Designing a minibinder against bacterial MutT

The target is the bacterial DNA mismatch repair protein MutT: MTEVTKNPRVGVGVFVFKSGKFLMGKRLGSHGEGSWSVPGGHLEFSESFADTAKREVLEETGLKIKNIRFGAVTNDYFKDENKHYVTVWMVSDYESGEATILEPDKYVEQDWFDFNNLPAPLFLPWEQLLKSEFINNIRKQN

The starting design is an 84-residue minibinder: SPLTEEELDYMDWARWIVQAIVDQLRKQNAAAAGNEGGEAELTESQRRMLEDFIQELVELFREYFGSNPEDEALLADALRALLQ

Predicted structure:
């Protein structure tokens, strides 16, 4: 078996803020099934992080977002699956639309949360995210 | 000692991801400042976060390849230069 890649994959997770809360979904059918995270997906050819954020949020939830900005980066190793991701966490504000589960084979539940009332269990990359200065900074802004 | 193709590929990837984050941060800092044509520098907090991330990428390089300190320093220096 050849070593196909040693480079981490790049994923983008997107906080969509509305009225002091952000949208999360319960994952289905992939790694981290049953755990909660924000909308997101893989960075694709020729996309900026903001391009990926806008696309994934629209595809998964139907929401349009604005004020898209970098929040954090985490280095995430899924040892049970031998997968390694660098996760770029983007922050955005709700612009328009009604949050809808548009990919029901990938998400089974969806709701708005804040950092004082996070759902459980959280998707593994949240382990590193919660230790980061991002959480301290974003909480101070509220 | 000579770097393998896989080591060089990793170094190129690491430079790419750090540069992409730096570019995003500089762009958003400029927008936040309403800057009339100046360039927006990385904030101290952003530099600290990127330095931590760079150190993680160098540690991963060592873990993957069993690299020597000279090659690790080469990678670290190249990545840190992007923060200038």
């Amino acid at each position: 078996m050849t070593e196909v890649t040693k480079n981490p994959r790049v994923g983008v997770g997107v906080f969509v803020f509305k009225s002091g809360k952000f949208l999360m979904g319960k994952r289905l059918g992939s790694h981290g099934e049953g755990s909660w995270s924000v909308p997101g997906g893989h960075l694709e050819f020729s996309e900026s992080f903001a391009d990926t954020a806008k696309r994934e949020v629209l595809e998964e939830t139907g929401l349009k977002i604005k004020n898209i900005r970098f929040g954090a980066v985490t280095n995430d190793y899924f040892k049970d699956e031998n997968k390694h991701y660098v996760t770029v966490w983007m922050v955005s504000d709700y612009e328009s639309g009604e949050a809808t589960i548009l990919e029901p084979d990938k998400y089974v539940e969806q709701d708005w949360f804040d950092f004082n009332n996070l759902p459980a269990p959280l998707f593994l990359p949240w382990e590193q995210l919660l230790k980061s200065e991002f959480i301290n900074n974003i909480r101070k802004q509220n | 000692s000579p770097l393998t193709e896989e080591e060089l590929d990793y170094m190129d990837w690491a430079r790419w991801i750090v540069q992409a984050i730096v570019d995003q941060l500089r762009k958003q800092n400029a927008a936040a400042a309403g800057n009339e044509g100046g360039e927006a520098e990385l904030t101290e907090s952003q530099r600290r976060m990127l330095e931590d991330f760079i150190q993680e990428l160098v540690e991963l390089f060592r873990e993957y390849f069993g690299s020597n300190p000279e090659d690790e320093a080469l990678l670290a220096d190249a990545l840190r230069a992007l923060l200038q």

Every structure and outcome here is a computational prediction, with no laboratory measurement behind it.

The first round makes the swaps A20S/L25Q/R48Q/E56M in the binder, and predicted binding drops sharply. Q48 gives up a salt bridge to the target's E133. S20 and Q25 still meet the target's F49 and F70, but bring polar groups to aromatic rings, while M56 stays against N75. The lost charge pair and the poorer hydrophobic match are both plausible causes, and the starting sequence remains the working design.

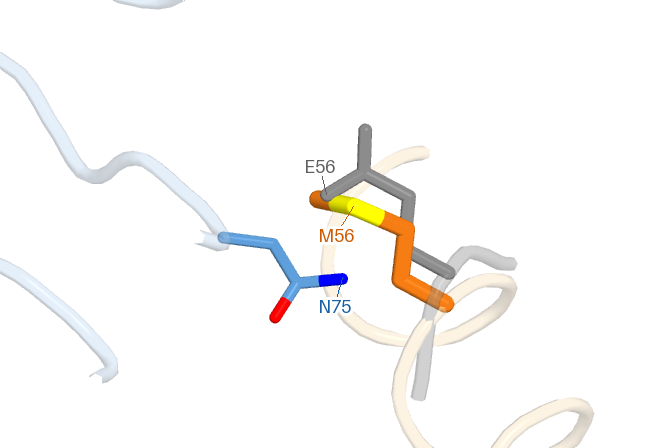
E56M beside the target's N75, with the old side chain in gray, the new one in orange and target residues in blue. Each close-up shows one of several predicted models, with close polar atoms joined by dashes; the text goes by what most predictions agree on, which may be fewer bonds.

In the model, Y10F/Q24T/S45A/Y64R leaves the binder better at binding the target. On the binder's second helix, Y64 had a hydrogen bond to the target's H84. The long, flexible R64 instead lies along the target's N-terminal loop, hydrogen bonding to N7 and the backbone of T5 and K6. The binder's D9 also gains a bond to N7. The other swapped residues make little contact, so arginine is the likeliest contributor, though it is not tested alone. All four swaps enter the working design.

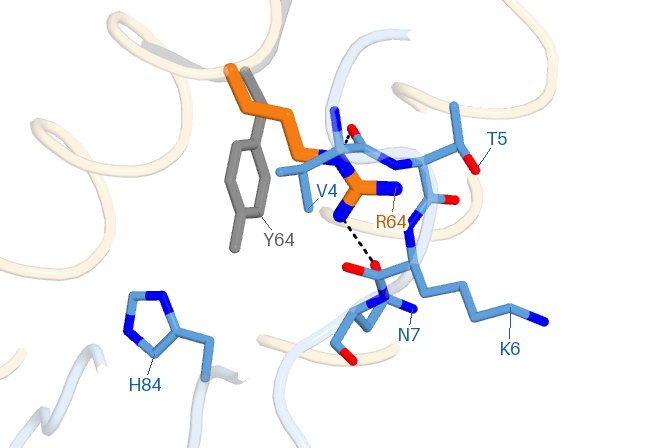
Y64R with the target's V4, T5, K6, N7 and H84.

Next, W13F/I17D is a large predicted setback. Both sit on the binder's first helix. The smaller F13 keeps the target's P8 and V86 and reaches V10, but lets go of N7. I17 had nestled against V10 and F49, whereas D17 touches V86. Putting a carboxylate among such oily residues is probably costly.

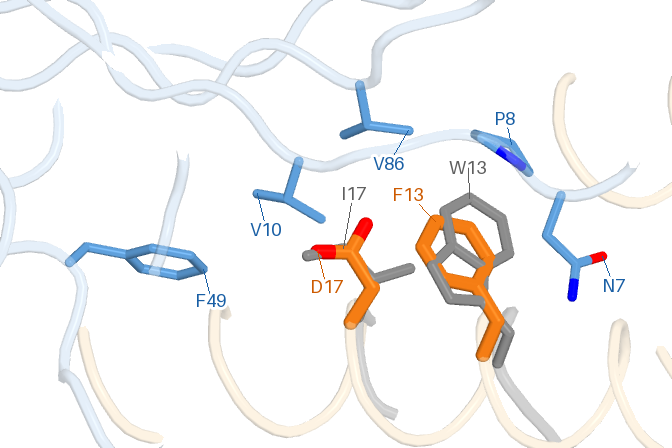
W13F and I17D with the target's N7, P8, V10, F49 and V86.

The Q28R/F53I variant is expected to bind far less tightly than the working design. Q28 had rested against the target's R69 and hydrogen bonded to the backbone of F70, while the F53 ring covered V73 and V86 on the target's strands. The model cannot place this variant reliably, so charge repulsion from R69 and a gap left by the ring are only guesses.

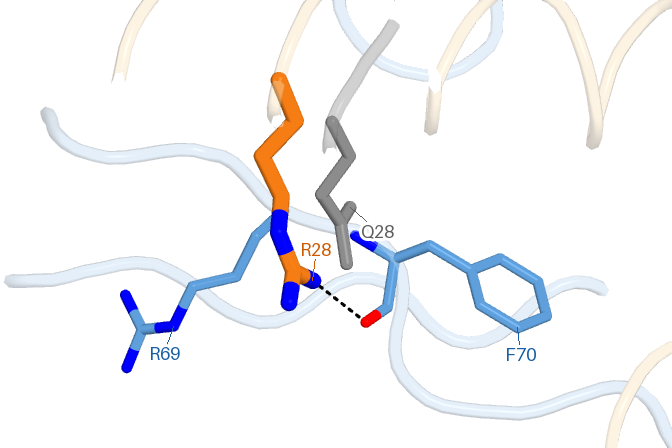
Q28R with the target's R69 and F70.

With W16V/R64Y, predicted binding falls. W16 had spanned the target's V10 and L43, and the much shorter valine finds no stable partner. Y64 holds on to K6 but loses arginine's bonds to T5 and N7. Either loss could account for the result.

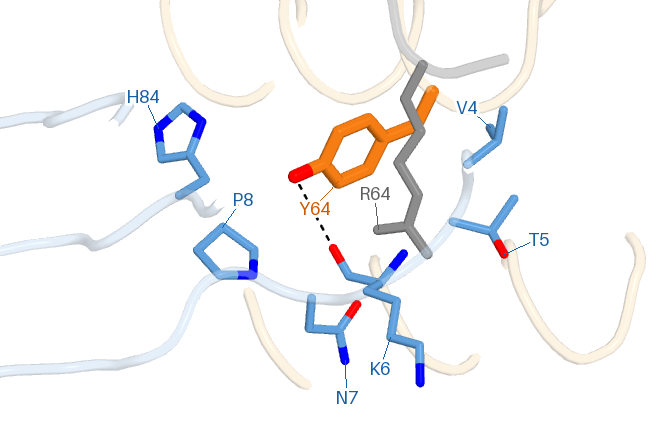
R64Y with the target's V4 to P8 and H84.

A20L/L25K/L60E/R64D appears to make the binder much worse at binding, and it yields no trustworthy pose. The swaps add bulk beside the target's F49 and put charges where leucines had met F70, P8 and H84. Aspartate also lacks the hydrogen bond donors that R64 offered the loop. Any of these could be responsible.

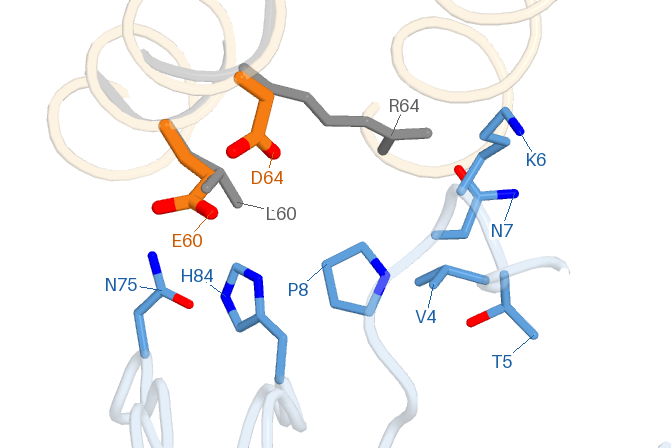
R64D and L60E with the target's V4 to P8, N75 and H84.

F10E/E56Q comes out as a neutral change in the prediction. F10 had only grazed the target's N7 and P8, and E10 forms a salt bridge with R9. Q56 hydrogen bonds to N75, which E56 only brushed. Meanwhile the binder's D9 and W13 lose N7, and L60 loses P8, so gains and losses may cancel. The swaps are not kept.

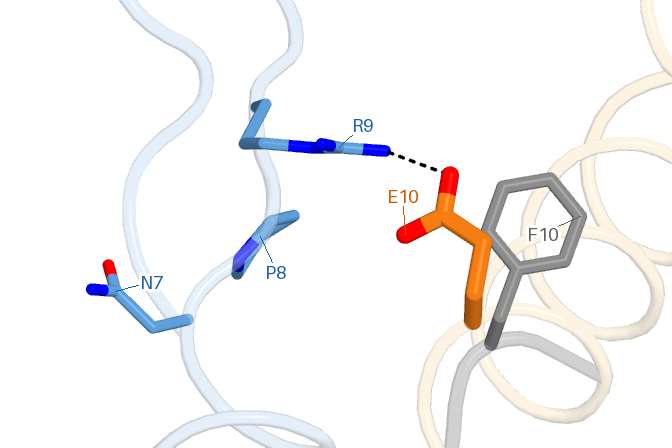
F10E with the target's N7, P8 and R9.

The model has the Q28L/R64Y variant binding much more weakly than the working design. L28 fits against the target's R69 and F70, but its side chain cannot make glutamine's hydrogen bond to the backbone. Y64 now rests on V4 without bonding to the loop, and the binder's D9 loses N7. Polar anchors at both ends of the interface go together, which may explain the size of the drop.

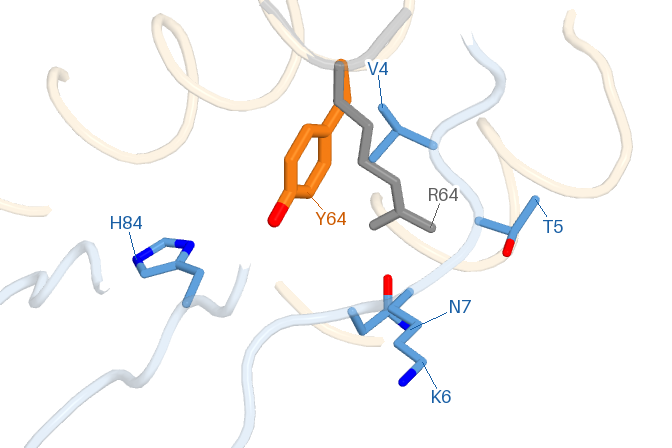
R64Y with the target's V4 to N7 and H84.

Predicted binding falls steeply with D9K/I17Y. Lysine reverses the charge of the residue that bonded to the target's N7, and tyrosine may be too bulky for isoleucine's place by V10 and F49. No reliable complex emerges to check either idea.

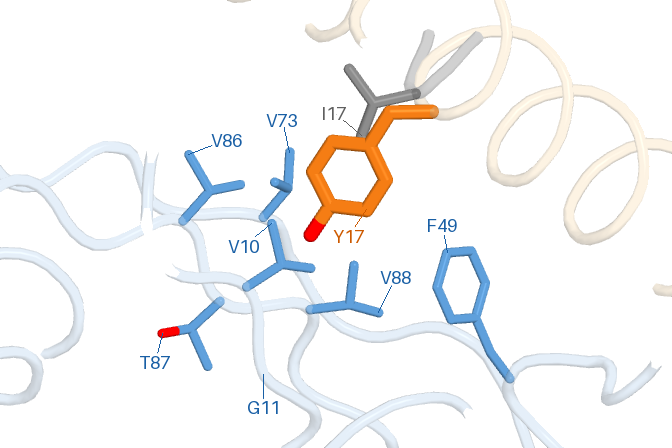
I17Y with the target's V10, F49, V73, V86 and neighboring residues.

In the model, D9Y/L25F leaves a far poorer binder. Y9 leans on the target's N7 in place of aspartate's hydrogen bond, and F25 meets F70 as leucine did. The binder's T24 and M49 even gain contacts, with F70 and V73. The contacts do not readily explain so large a fall.

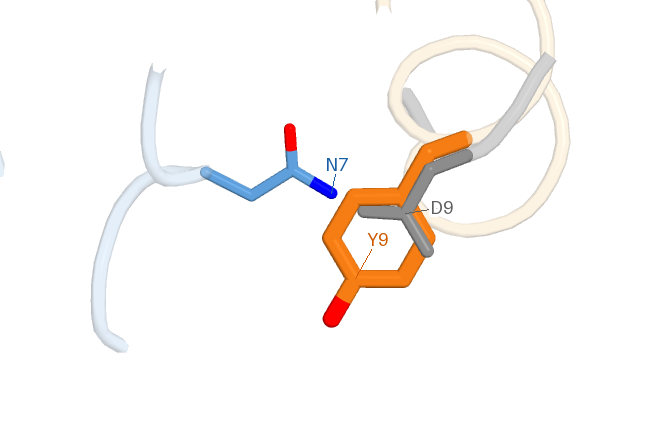
D9Y beside the target's N7.

W13L/Q28E is a predicted setback. E28 keeps the hydrogen bond to the target's F70 backbone and stays beside R69. L13 touches N7 and P8 but no longer reaches V86. Along the same binder helix, D9 loses N7, W16 loses V10 and I17 trades F49 for V86, hinting that the large tryptophan helps seat its neighbors.

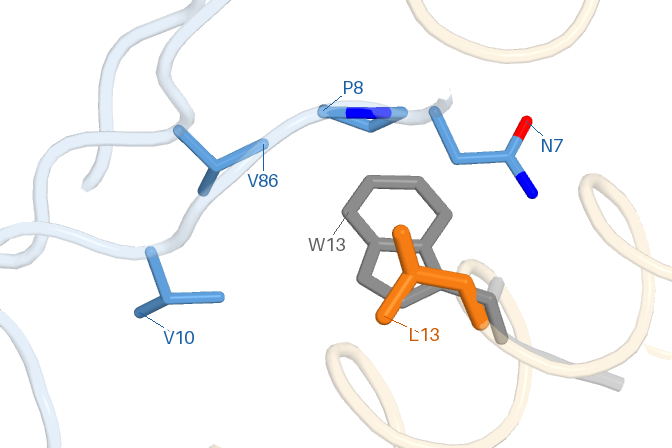
W13L with the target's N7, P8, V10 and V86.

The I17L/E56S variant is expected to bind about as tightly as the working design. L17 remains hydrophobic, keeping the target's V10 and exchanging F49 for V86, while the small S56 hydrogen bonds to N75. Both swaps may be harmless, or one may offset the other. Neither is carried forward from this round.

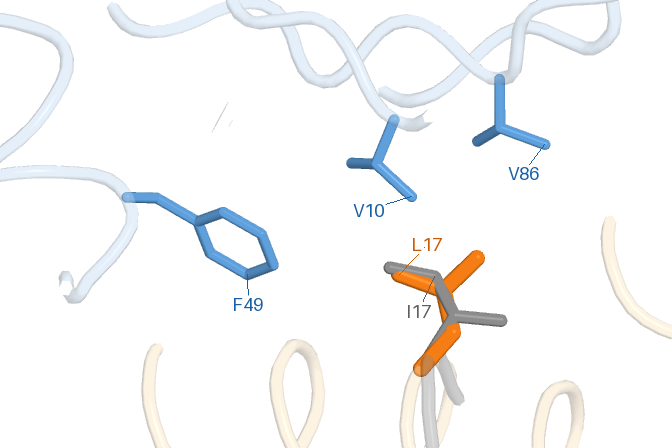
I17L with the target's V10, F49 and V86.

Given I17V/A20E/L25K/L60F, modelled binding plunges, and the binder's position becomes uncertain. V17 shortens a hydrophobic contact, E20 and K25 bring charges to the target's F49 and F70, and F60 adds bulk by P8 and H84. The charges are natural suspects, but the effects cannot be separated.

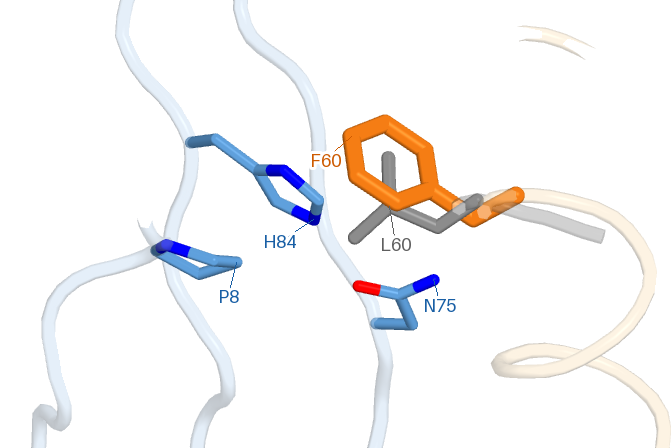
L60F with the target's P8, N75 and H84.

W13N/I21K/T24V/R64S appears to leave the binder far less able to bind, again without a dependable pose. I21 had sat among the target's F49, F70 and V73, an unwelcoming place for lysine's charge. N13 and S64 are also much shorter than the residues that held the N-terminal loop, while position 24 had made little contact.

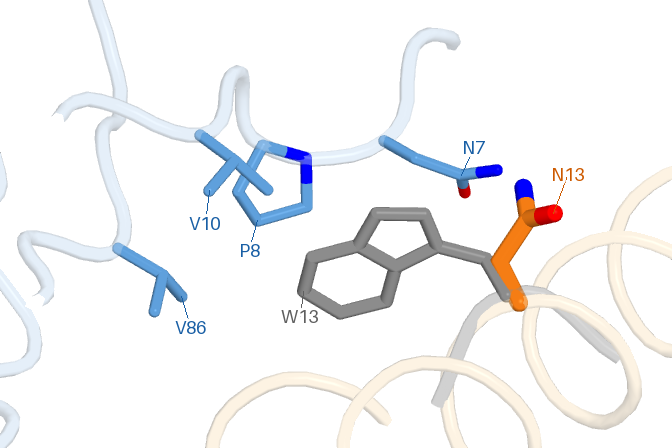
W13N, laid onto the earlier design's pose, with the target's N7, P8, V10 and V86.

The prediction for F10I/A20G/I21M/Q28R is a severe setback. Glycine removes the methyl group facing the target's F49 and tends to weaken helices, methionine is floppier than the isoleucine it replaces, and arginine again goes in beside the target's R69. With no credible placement of the binder, these remain possibilities only.

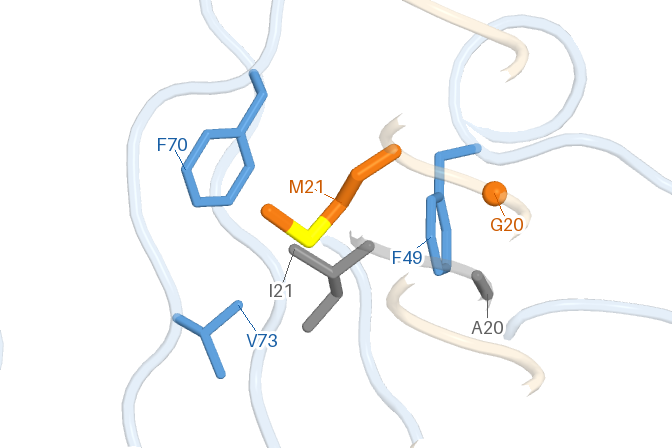
I21M and A20G with the target's F49, F70 and V73.

The D9E/R64V variant is predicted to bind less tightly than the working design. E9 keeps its charge but only skims the target's N7, where the shorter aspartate made a hydrogen bond. V64 touches K6 and has no polar side chain to offer. Losing the hydrogen bonds to this loop probably explains the decline.

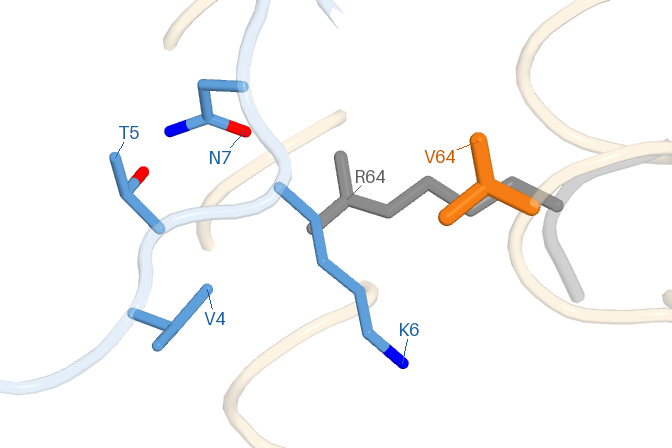
R64V with the target's V4, T5, K6 and N7.

With E56S/L60T, predicted binding rises. S56 settles against the target's N75, with hydrogen bonding that involves the backbone as well. T60, one helical turn along, gives up leucine's contact with P8 but keeps H84 and also bonds to N75. Small hydroxyl side chains suit an asparagine, whose amide both donates and accepts hydrogen bonds. E56S brought no net gain alongside I17L, so threonine or the pairing may be what matters. Both swaps join the working design.

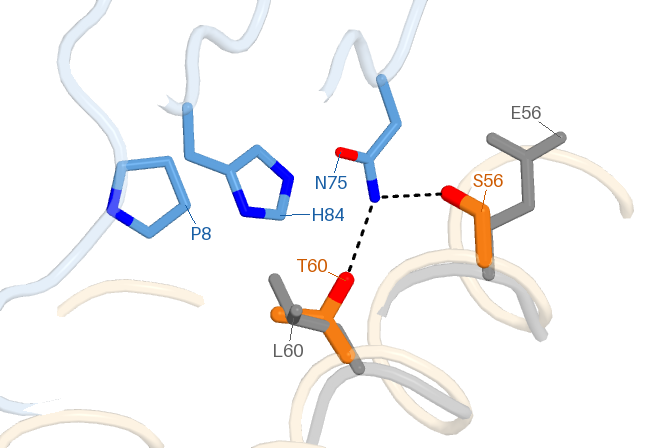
L60T and E56S with the target's P8, N75 and H84.

M49V/S56W/T60L/R64H leaves the binder much worse at binding in the model. V49 loses methionine's contact with the target's F70. W56 still bonds to N75 and spreads onto H84 and V86, but L60 gives up threonine's bond to N75. H64 holds only K6, where arginine ran from V4 to N7. The added bulk at 56 apparently cannot make up for the losses.

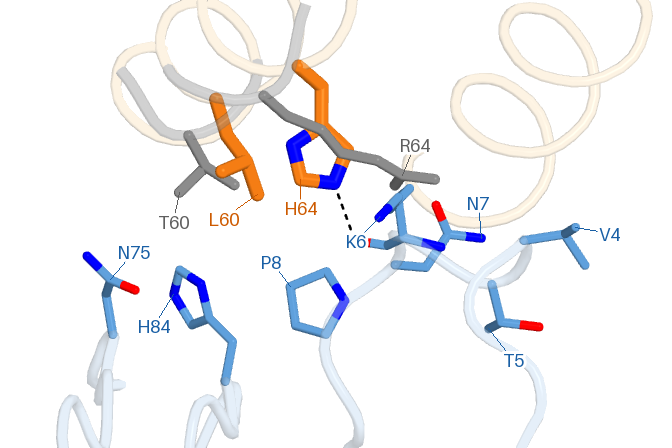
R64H and T60L with the target's V4 to P8, N75 and H84.

The best design overall carries Y10F/Q24T/S45A/E56S/L60T/Y64R, has a confidently modelled interface and is predicted to bind better than the start: SPLTEEELDFMDWARWIVQAIVDTLRKQNAAAAGNEGGEAELTEAQRRMLEDFIQSLVETFRERFGSNPEDEALLADALRALLQ

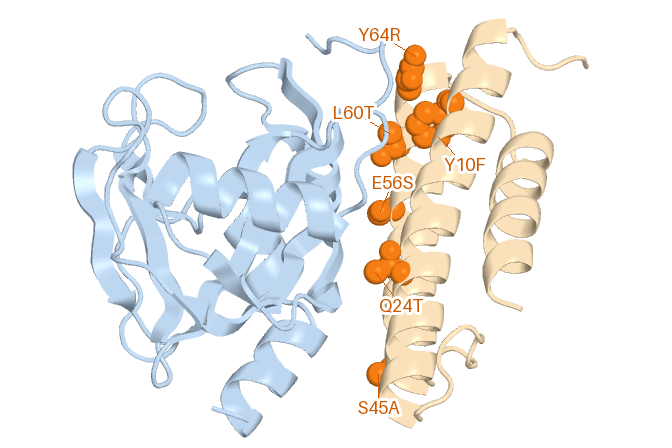
The final complex, with the target in pale blue, the binder in pale orange and side chains that differ from the start as orange spheres.

Against MutT, the predictions favor a hydrophobic center with polar anchors around it. On the binder's first helix, that means large aromatics at 13 and 16 over the target's P8, V10, L43 and V86, and aliphatic residues at 17, 21 and 25 against V10, F49, F70 and V73. Leucine looks tolerable at 17, and a small alanine at 20 faces F49. From the second helix, M49 and F53 complete the cover of F70, V73 and V86.

At the edges, the favored binder residues are arginine at 64 and aspartate at 9 for the target's N-terminal loop, and serine and threonine at 56 and 60 for N75. Glutamine at 28 bonds to the F70 backbone, and arginine at 48 pairs with E133.

The predictions argue against charges in the hydrophobic center, smaller residues in place of the tryptophans, arginine beside the target's R69, and residues at 64 that bond less extensively to the loop. Since every round combines several swaps, these preferences are firmer as a pattern than at any single position.